The target is a YkuD domain-containing protein from Flavobacteriales.

Its sequence, which may cover just one domain, is: MMKCFIFLFLFIISCSKFESQAGNGINDLPKSRISEIKNFIKGKNYSQDLAVFINFRVHSGKYRYFVYNLKNNKILQKAIVAHGEGSVVSHSSNLQFSNVDGSHQSSLGKYEIRESYNGKFGKAYRLDGLDETNSNARSRAIVLHSYDCVSDKESTSQACLSFGCPMLSKNAFNETAKYIDESKLPIVLYAFY

We start from this 63-residue minibinder: MDDFDENDTETEVLIYLRLKLRDAYRDKNAELYYKIYKKLETFPEGKEYLKSGEKEKKEIDAL

In silico complex, binder last:
């Protein structure tokens, strides 16, 4: 009777320790996330060749933006990507996310990378949310764009903050733009935590 | 560079101006800060956003 209670208590402690390691020991692009996209795009009018992934659980000063070749399973590009200032939680390394207009929070989920346009950031791509968690992306003006505060090189310092958009360096954006513009079908971008 | 491209929505313009205001504050560039501040005041949402930055404005005014 008392032995089962002690065993359950030990599992809870072990789970807490495992979770505290998540941001440090997890593969930066887990195979399960790649499989989710391969399954999602199957038989649909999306690129079957490329996908973009953002792992927001990775520190913002590290490479956490990936252009991935779905056919040969190779990473084509690694980059730093900024998240929204509203995603920052006081006194915590954890992030928060929402679909709420004006929150300045990034939104998790699958996006379709849509049309390019030229605006105040130069070239940018509009994003449509494909999940309930990011369905307001277009109306919130969540776009893939560059901004000069974003570094090309990894740092122990956090990246600069957006107001919800995934922001890249100019060099990283220009490289991503080549992949997007050469694709005959829309590319899915998967932002996860 | 012009204020806005014809392809920009009002929301996209406001996002850009807020980023530029933050950078001007970081760089202590009072001239650019006031230029952007004035532009933000021409939008109702921009004017509302500026209320949250009164401490930053006072710091720029003191330069």
């Amino acid at each position: 009777m008392m032995k089962c209670f002690i065993f359950l208590f030990l599992f809870i402690i072990s789970c807490s320790k495992f979770e505290s390691q998540a941001g440090n020991g997890i593969n930066d692009l887990p195979k399960s996330r790649i499989s989710e996209i391969k399954n999602f795009i199957k038989g649909k009018n999306y690129s079957q060749d490329l996908a973009v992934f953002i792992n927001f659980r990775v520190h913002s000063g590290k490479y956490r933006y990936f252009v991935y070749n779905l056919k040969n399973n190779k990473i084509l590009q690694k980059a730093i990507v900024a998240h929204g200032e509203g995603s920052v939680v006081s006194h915590s390394s954890n992030l928060q996310f929402s679909n709420v207009d004006g929150s300045h929070q990034s939104s998790l989920g699958k996006y379709e990378i849509r049309e390019s346009y030229n605006g105040k950031f130069g070239k940018a791509y509009r994003l449509d949310g494909l999940d309930e968690t990011n369905s307001n992306a277009r109306s919130r003006a969540i776009v893939l764009h560059s901004y000069d505060c974003v570094s090309d090189k990894e740092s122990t310092s956090q990246a600069c903050l957006s107001f919800g958009c995934p922001m890249l360096s100019k060099n990283a954006f220009n490289e991503t733009a080549k992949y997007i513009d050469e694709s005959k079908l829309p590319i899915v971008l998967y932002a996860f935590y | 560079m012009d204020d806005f491209d014809e392809n920009d929505t009002e929301t996209e313009v406001l996002i850009y101006l807020r980023l530029k205001l933050r950078d001007a504050y970081r760089d202590k560039n009072a001239e650019l800060y006031y230029k952007i501040y004035k532009k933000l005041e021409t939008f109702p949402e921009g004017k509302e956003y500026l209320k949250s930055g009164e401490k930053e404005k006072k710091e720029i005014d003191a330069l």

Every structure here is predicted, and every effect on binding is a computed judgment of the modelled interface, not a measurement.

Our first trial is R22P, in the binder's first helix, and computed binding goes down sharply. Arg22 donates a hydrogen bond to the backbone of the target's Leu161, and with proline there, the binder can no longer be placed reliably. Proline cannot supply that bond and also tends to disrupt a helix, so either effect could be responsible. The starting design remains the current lead.

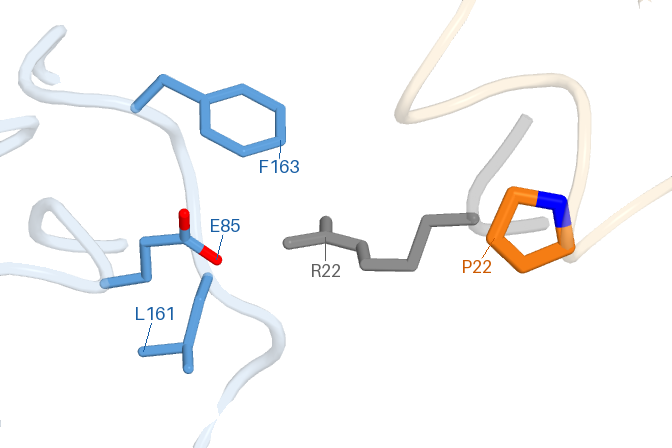
The R22P change, with the old side chain in gray, the new one in orange, and the target's Glu85, Leu161 and Phe163 in blue. The close-ups each come from a single predicted structure, whose polar contacts are dashed; only those that persist from model to model count as bonds in the text.

Next comes D8L, in the loop before that helix. Computed binding holds about steady. Asp8 rests against the target's Gly119, while leucine also reaches Tyr117 and Lys120. Meanwhile, the binder's Glu12 loses its packing against Tyr117, so gain and loss may cancel. We keep aspartate.

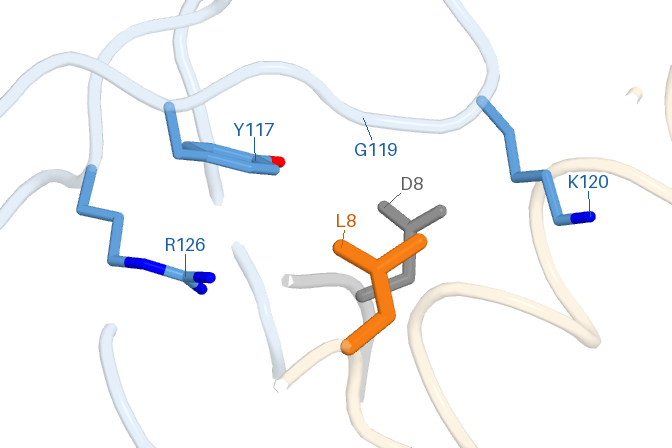
The D8L change beside the target's Tyr117, Gly119, Lys120 and Arg126.

With R26A, far along the first helix, computed binding is essentially unchanged. Arg26 only grazes the target's Cys149, and alanine makes no lasting contact. The long side chain seems to add little at the interface, and the change is not kept.

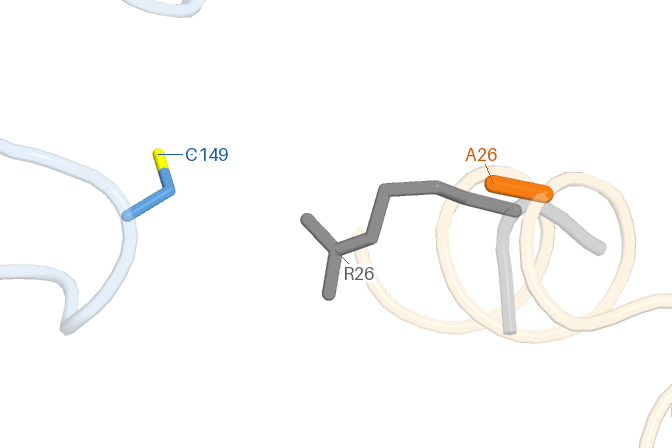
The R26A change, shown with the target's Cys149.

M1D puts a negative charge at the binder's amino terminus, and computed binding stays about level. Neither methionine nor aspartate settles against the target. Elsewhere, the binder's Ile15 picks up a contact with the target's Phe163, with no evident benefit. We stay with the starting design.

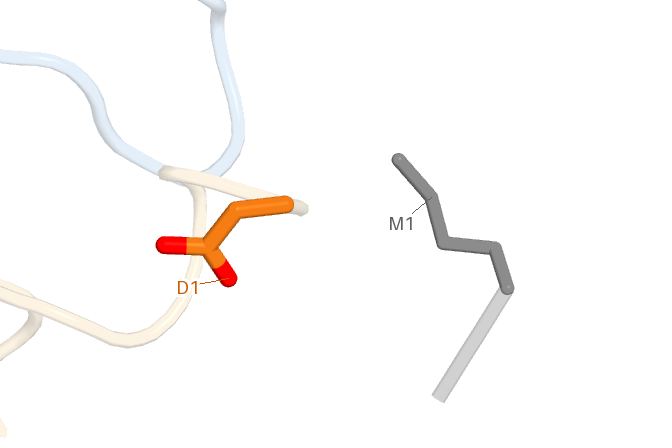
The M1D change, with the old binder laid onto the new pose and no target residue near enough to draw.

Now take I15N, in the first helix. Computed binding goes up. Ile15 lies against the target's Phe121, whereas asparagine touches both Phe121 and Phe163. Farther along the binder's helix, Arg18 gains a hydrogen bond to the target's His104, and Arg22 comes against Phe163. A polar amide is not an obvious partner for aromatic rings, so the benefit may come from how the helix settles once the branched isoleucine is gone. This design becomes the current lead.

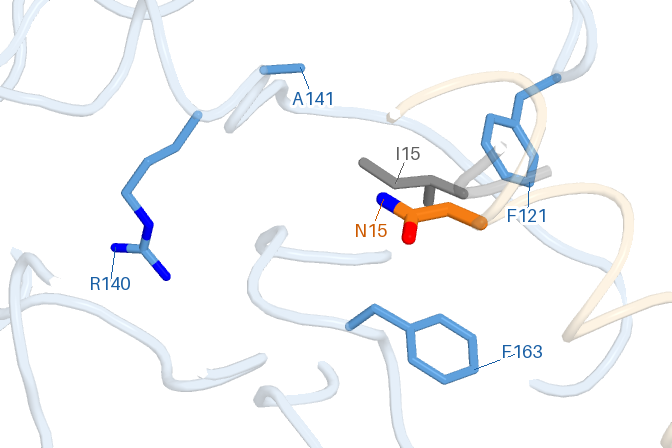
The I15N change among the target's Phe121, Arg140, Ala141 and Phe163.

D3E lengthens an acidic side chain in the opening loop, and computed binding hardly moves. Asp3 makes a backbone hydrogen bond to the target's Lys120, while glutamate has no persistent partner. That bond appears to be dispensable. The current lead keeps Asp3.

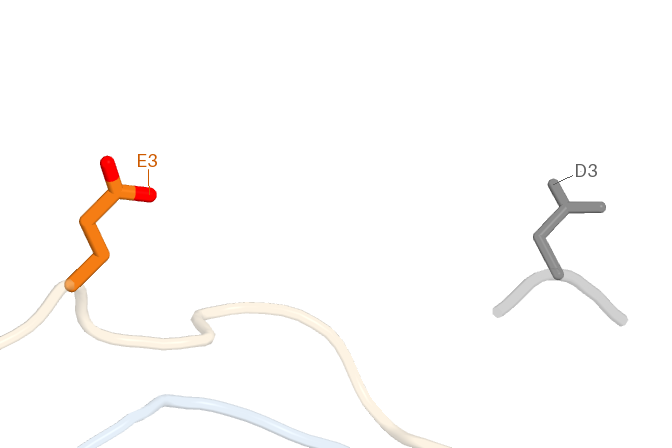
The D3E change, with the old binder laid onto the new pose and no target residue within drawing range.

L19I swaps a leucine in the first helix for its isomer, and computed binding goes far down. Leu19 nestles among the target's Phe121, Tyr147, Phe163 and Met167, a hydrophobic cluster well suited to it. With isoleucine, the prediction finds no dependable arrangement of the two proteins. Isoleucine is just as greasy but branches closer to the backbone, which suggests that shape matters here. Leucine stays.

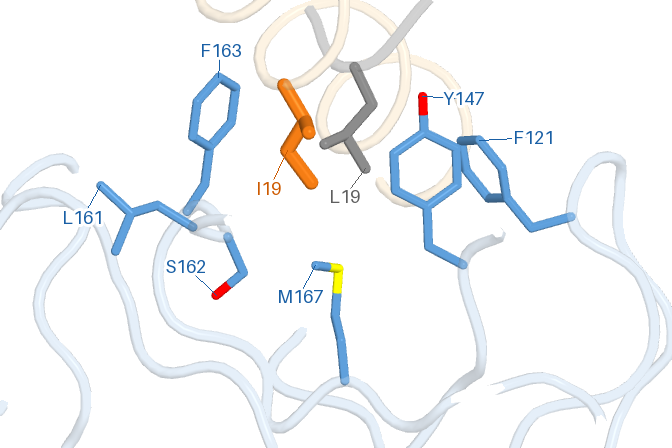
The L19I change with the target's Phe121, Tyr147, Leu161, Phe163 and Met167.

We return to position 26 with R26N, and computed binding goes up. In this background, neither arginine nor asparagine keeps in touch with the target. The binder's Asn15 even loses its contact with the target's Phe121, as Arg22 does with Phe163. The contacts do not explain the gain, and simply removing arginine did not help when alanine was tried in the starting design. The current lead now carries I15N and R26N.

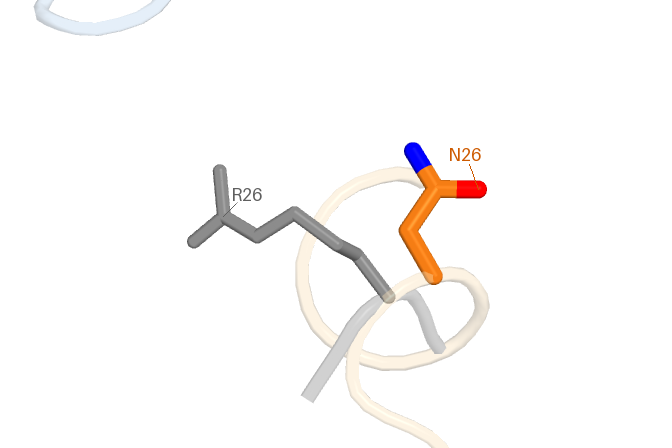
The R26N change, with no target residue close enough to show.

Y16E replaces an aromatic ring in the first helix with an acid. Computed binding drops steeply. Tyr16 leans on the target's Lys120 and Phe121, and the glutamate variant has no trustworthy placement. You might expect an acid to welcome a nearby lysine, but what probably counts is the ring's broad surface against the lysine's hydrocarbon stem and the phenylalanine. We keep tyrosine.

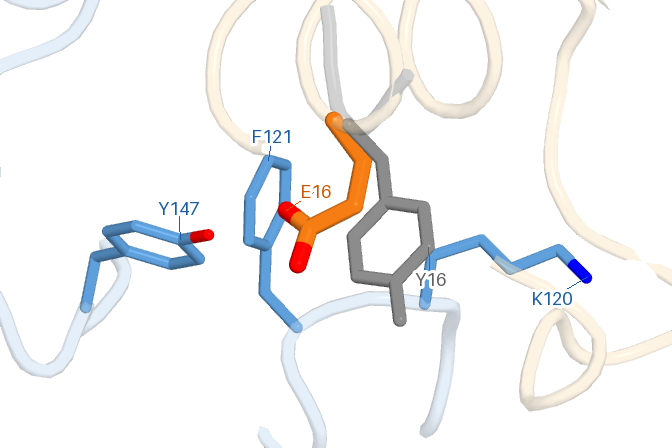
The Y16E variant laid onto the earlier design's pose, with the target's Lys120, Phe121 and Tyr147.

One helical turn earlier, E12Y makes the opposite exchange, and computed binding goes down by a wide margin. Glu12 forms a salt bridge with the target's Arg126, hydrogen bonds to Tyr117, and sits against Tyr117 and Ala141. With tyrosine, the modelled complex becomes uncertain. A neutral ring cannot replace the charge pairing and may be too bulky for the site, so glutamate remains.

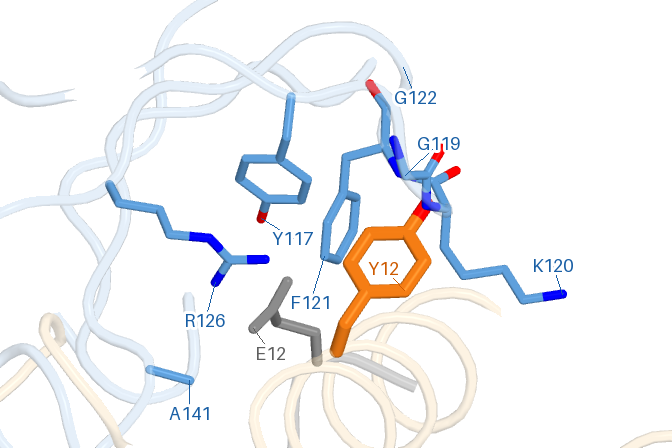
The E12Y variant laid onto the earlier design's pose, with target residues including Tyr117, Phe121, Arg126 and Ala141.

The next trial is D23V, also in the first helix. Computed binding falls a long way. Asp23 both touches the target's Tyr147 and hydrogen bonds to it, whereas valine only brushes it. Valine's side chain cannot accept a hydrogen bond, and that loss is the likely cost. The change is dropped.

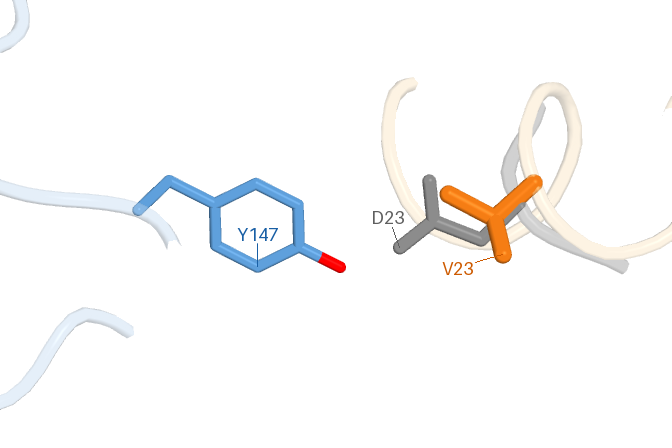
The D23V change next to the target's Tyr147.

Y16S tries a small, neutral side chain at position 16, and computed binding goes down heavily. Tyrosine's contacts with the target's Lys120 and Phe121 disappear, serine finds no stable replacement, and the binder sits differently. Since serine and glutamate both fare badly, the missing ring is a better explanation than an unwelcome charge. Tyr16 stays.

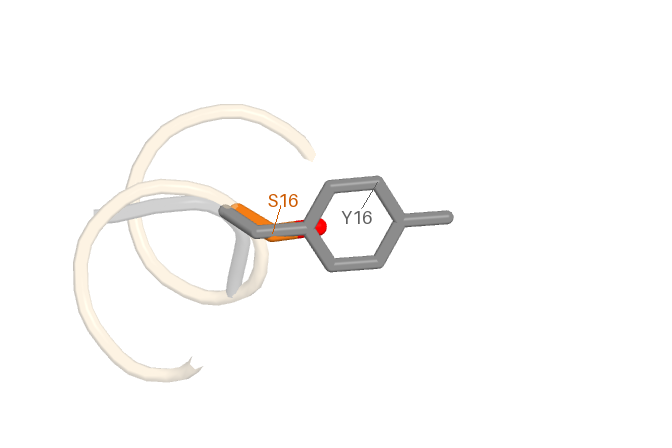
The Y16S change, with the old binder laid onto the new pose and no target residue near enough to appear.

Over in the second helix, E31K reverses a charge and leaves computed binding much as it was. Neither side chain engages the target consistently, which probably explains the indifference. The current lead is unchanged.

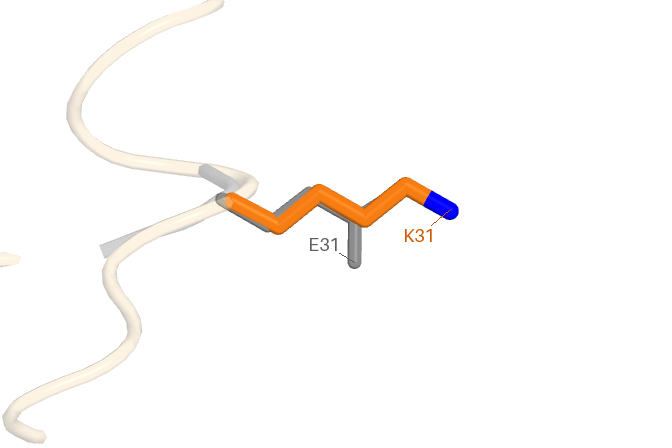
The E31K change, with no target residue in drawing range.

L19V shortens the side chain at position 19. Computed binding goes down sharply. Valine still meets the target's Phe121, Tyr147 and Phe163, but it no longer reaches Met167, and the binder's Asp8 loses a hydrogen bond to the backbone of the target's Lys120. Valine and isoleucine both branch at the first side-chain carbon, so both may fit this cluster, and the helix itself, less comfortably than leucine. We keep Leu19.

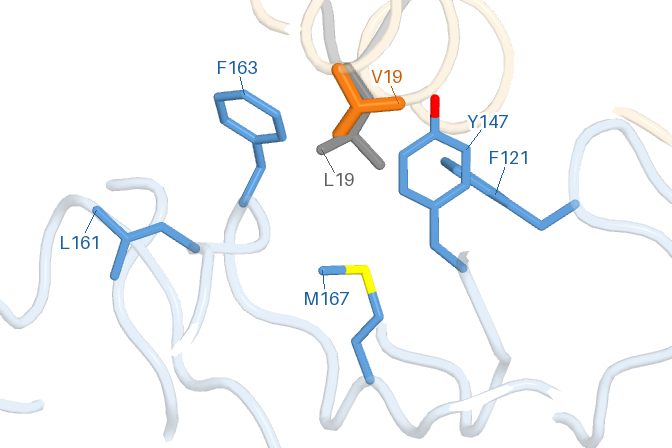
The L19V change among the target's Phe121, Tyr147, Leu161, Phe163 and Met167.

N15I restores the original residue at position 15 while retaining Asn26, and computed binding goes down. Asn15 contacts the target's Phe163, while isoleucine lies against Phe121 and Ala141. The binder's Glu12 also loses its hydrogen bond to Tyr117 and its contact with Ala141. This supports the idea that position 15 affects how its neighbours meet the target. Asparagine is retained.

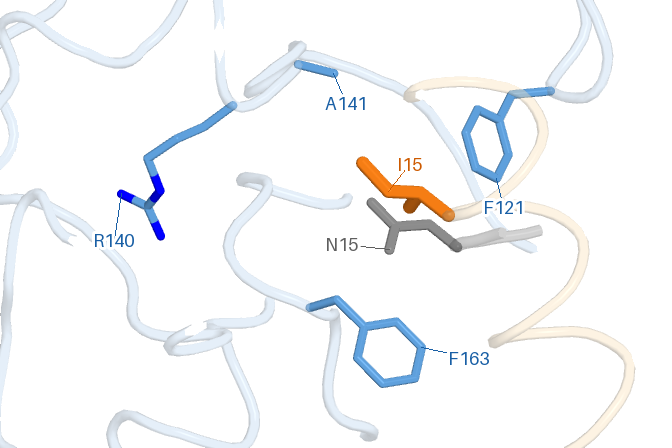
The N15I change beside the target's Phe121, Arg140, Ala141 and Phe163.

With R18H, in the first helix, computed binding goes far down. Arg18 lies against both His104 and Phe163 of the target, but histidine keeps only Phe163. The shorter side chain probably lacks the reach, though losing most of the positive charge could also matter. Arginine stays.

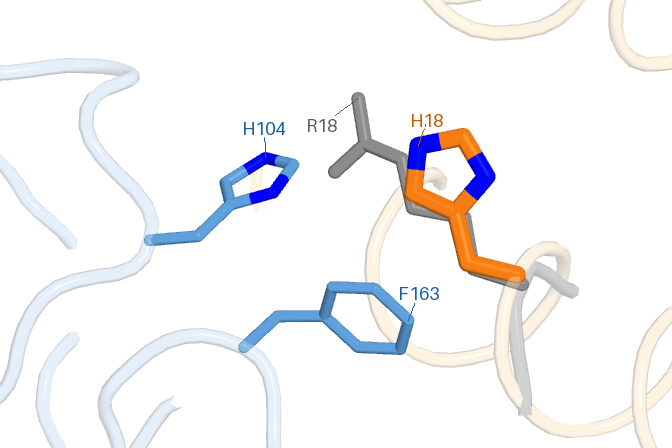
The R18H change with the target's His104 and Phe163.

The best design overall therefore carries I15N and R26N. Its computed binding is far above that of the starting design, and its interface is predicted with confidence.

Here is its sequence: MDDFDENDTETEVLNYLRLKLRDAYNDKNAELYYKIYKKLETFPEGKEYLKSGEKEKKEIDAL

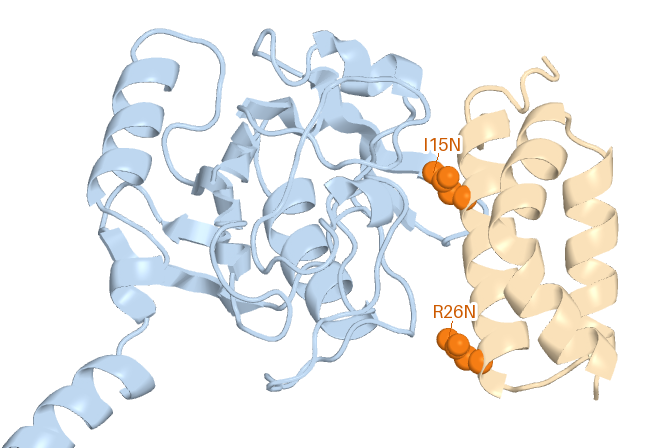
The whole final complex, with the target in pale blue, the binder in pale orange, and side chains that differ from the start as orange spheres.

So what does this target want from a binder? The predictions favor a helix with a hydrophobic centre and polar anchors on either side. At the centre, they favor leucine at position 19, among the target's Phe121, Tyr147, Phe163 and Met167, and tyrosine's ring at 16, against Lys120 and Phe121. As anchors, they favor glutamate at 12 for the target's Arg126 and Tyr117, and aspartate at 23 for Tyr147. Arginine at 18 supplies the reach to span the target's His104 and Phe163. Arginine at 22 pairs with the target's Glu85 and the backbone of Leu161 in the final model, though only proline was tried in its place.

Asparagine is preferred over isoleucine at 15 and, for reasons the contacts do not reveal, over arginine at 26. The changes tried at 1, 3, 8 and 31 make little difference. The predictions argue against proline in the binding helix, isoleucine or valine at 19, losing the ring at 16, histidine at 18, and trading either acidic anchor for a hydrophobic or aromatic side chain.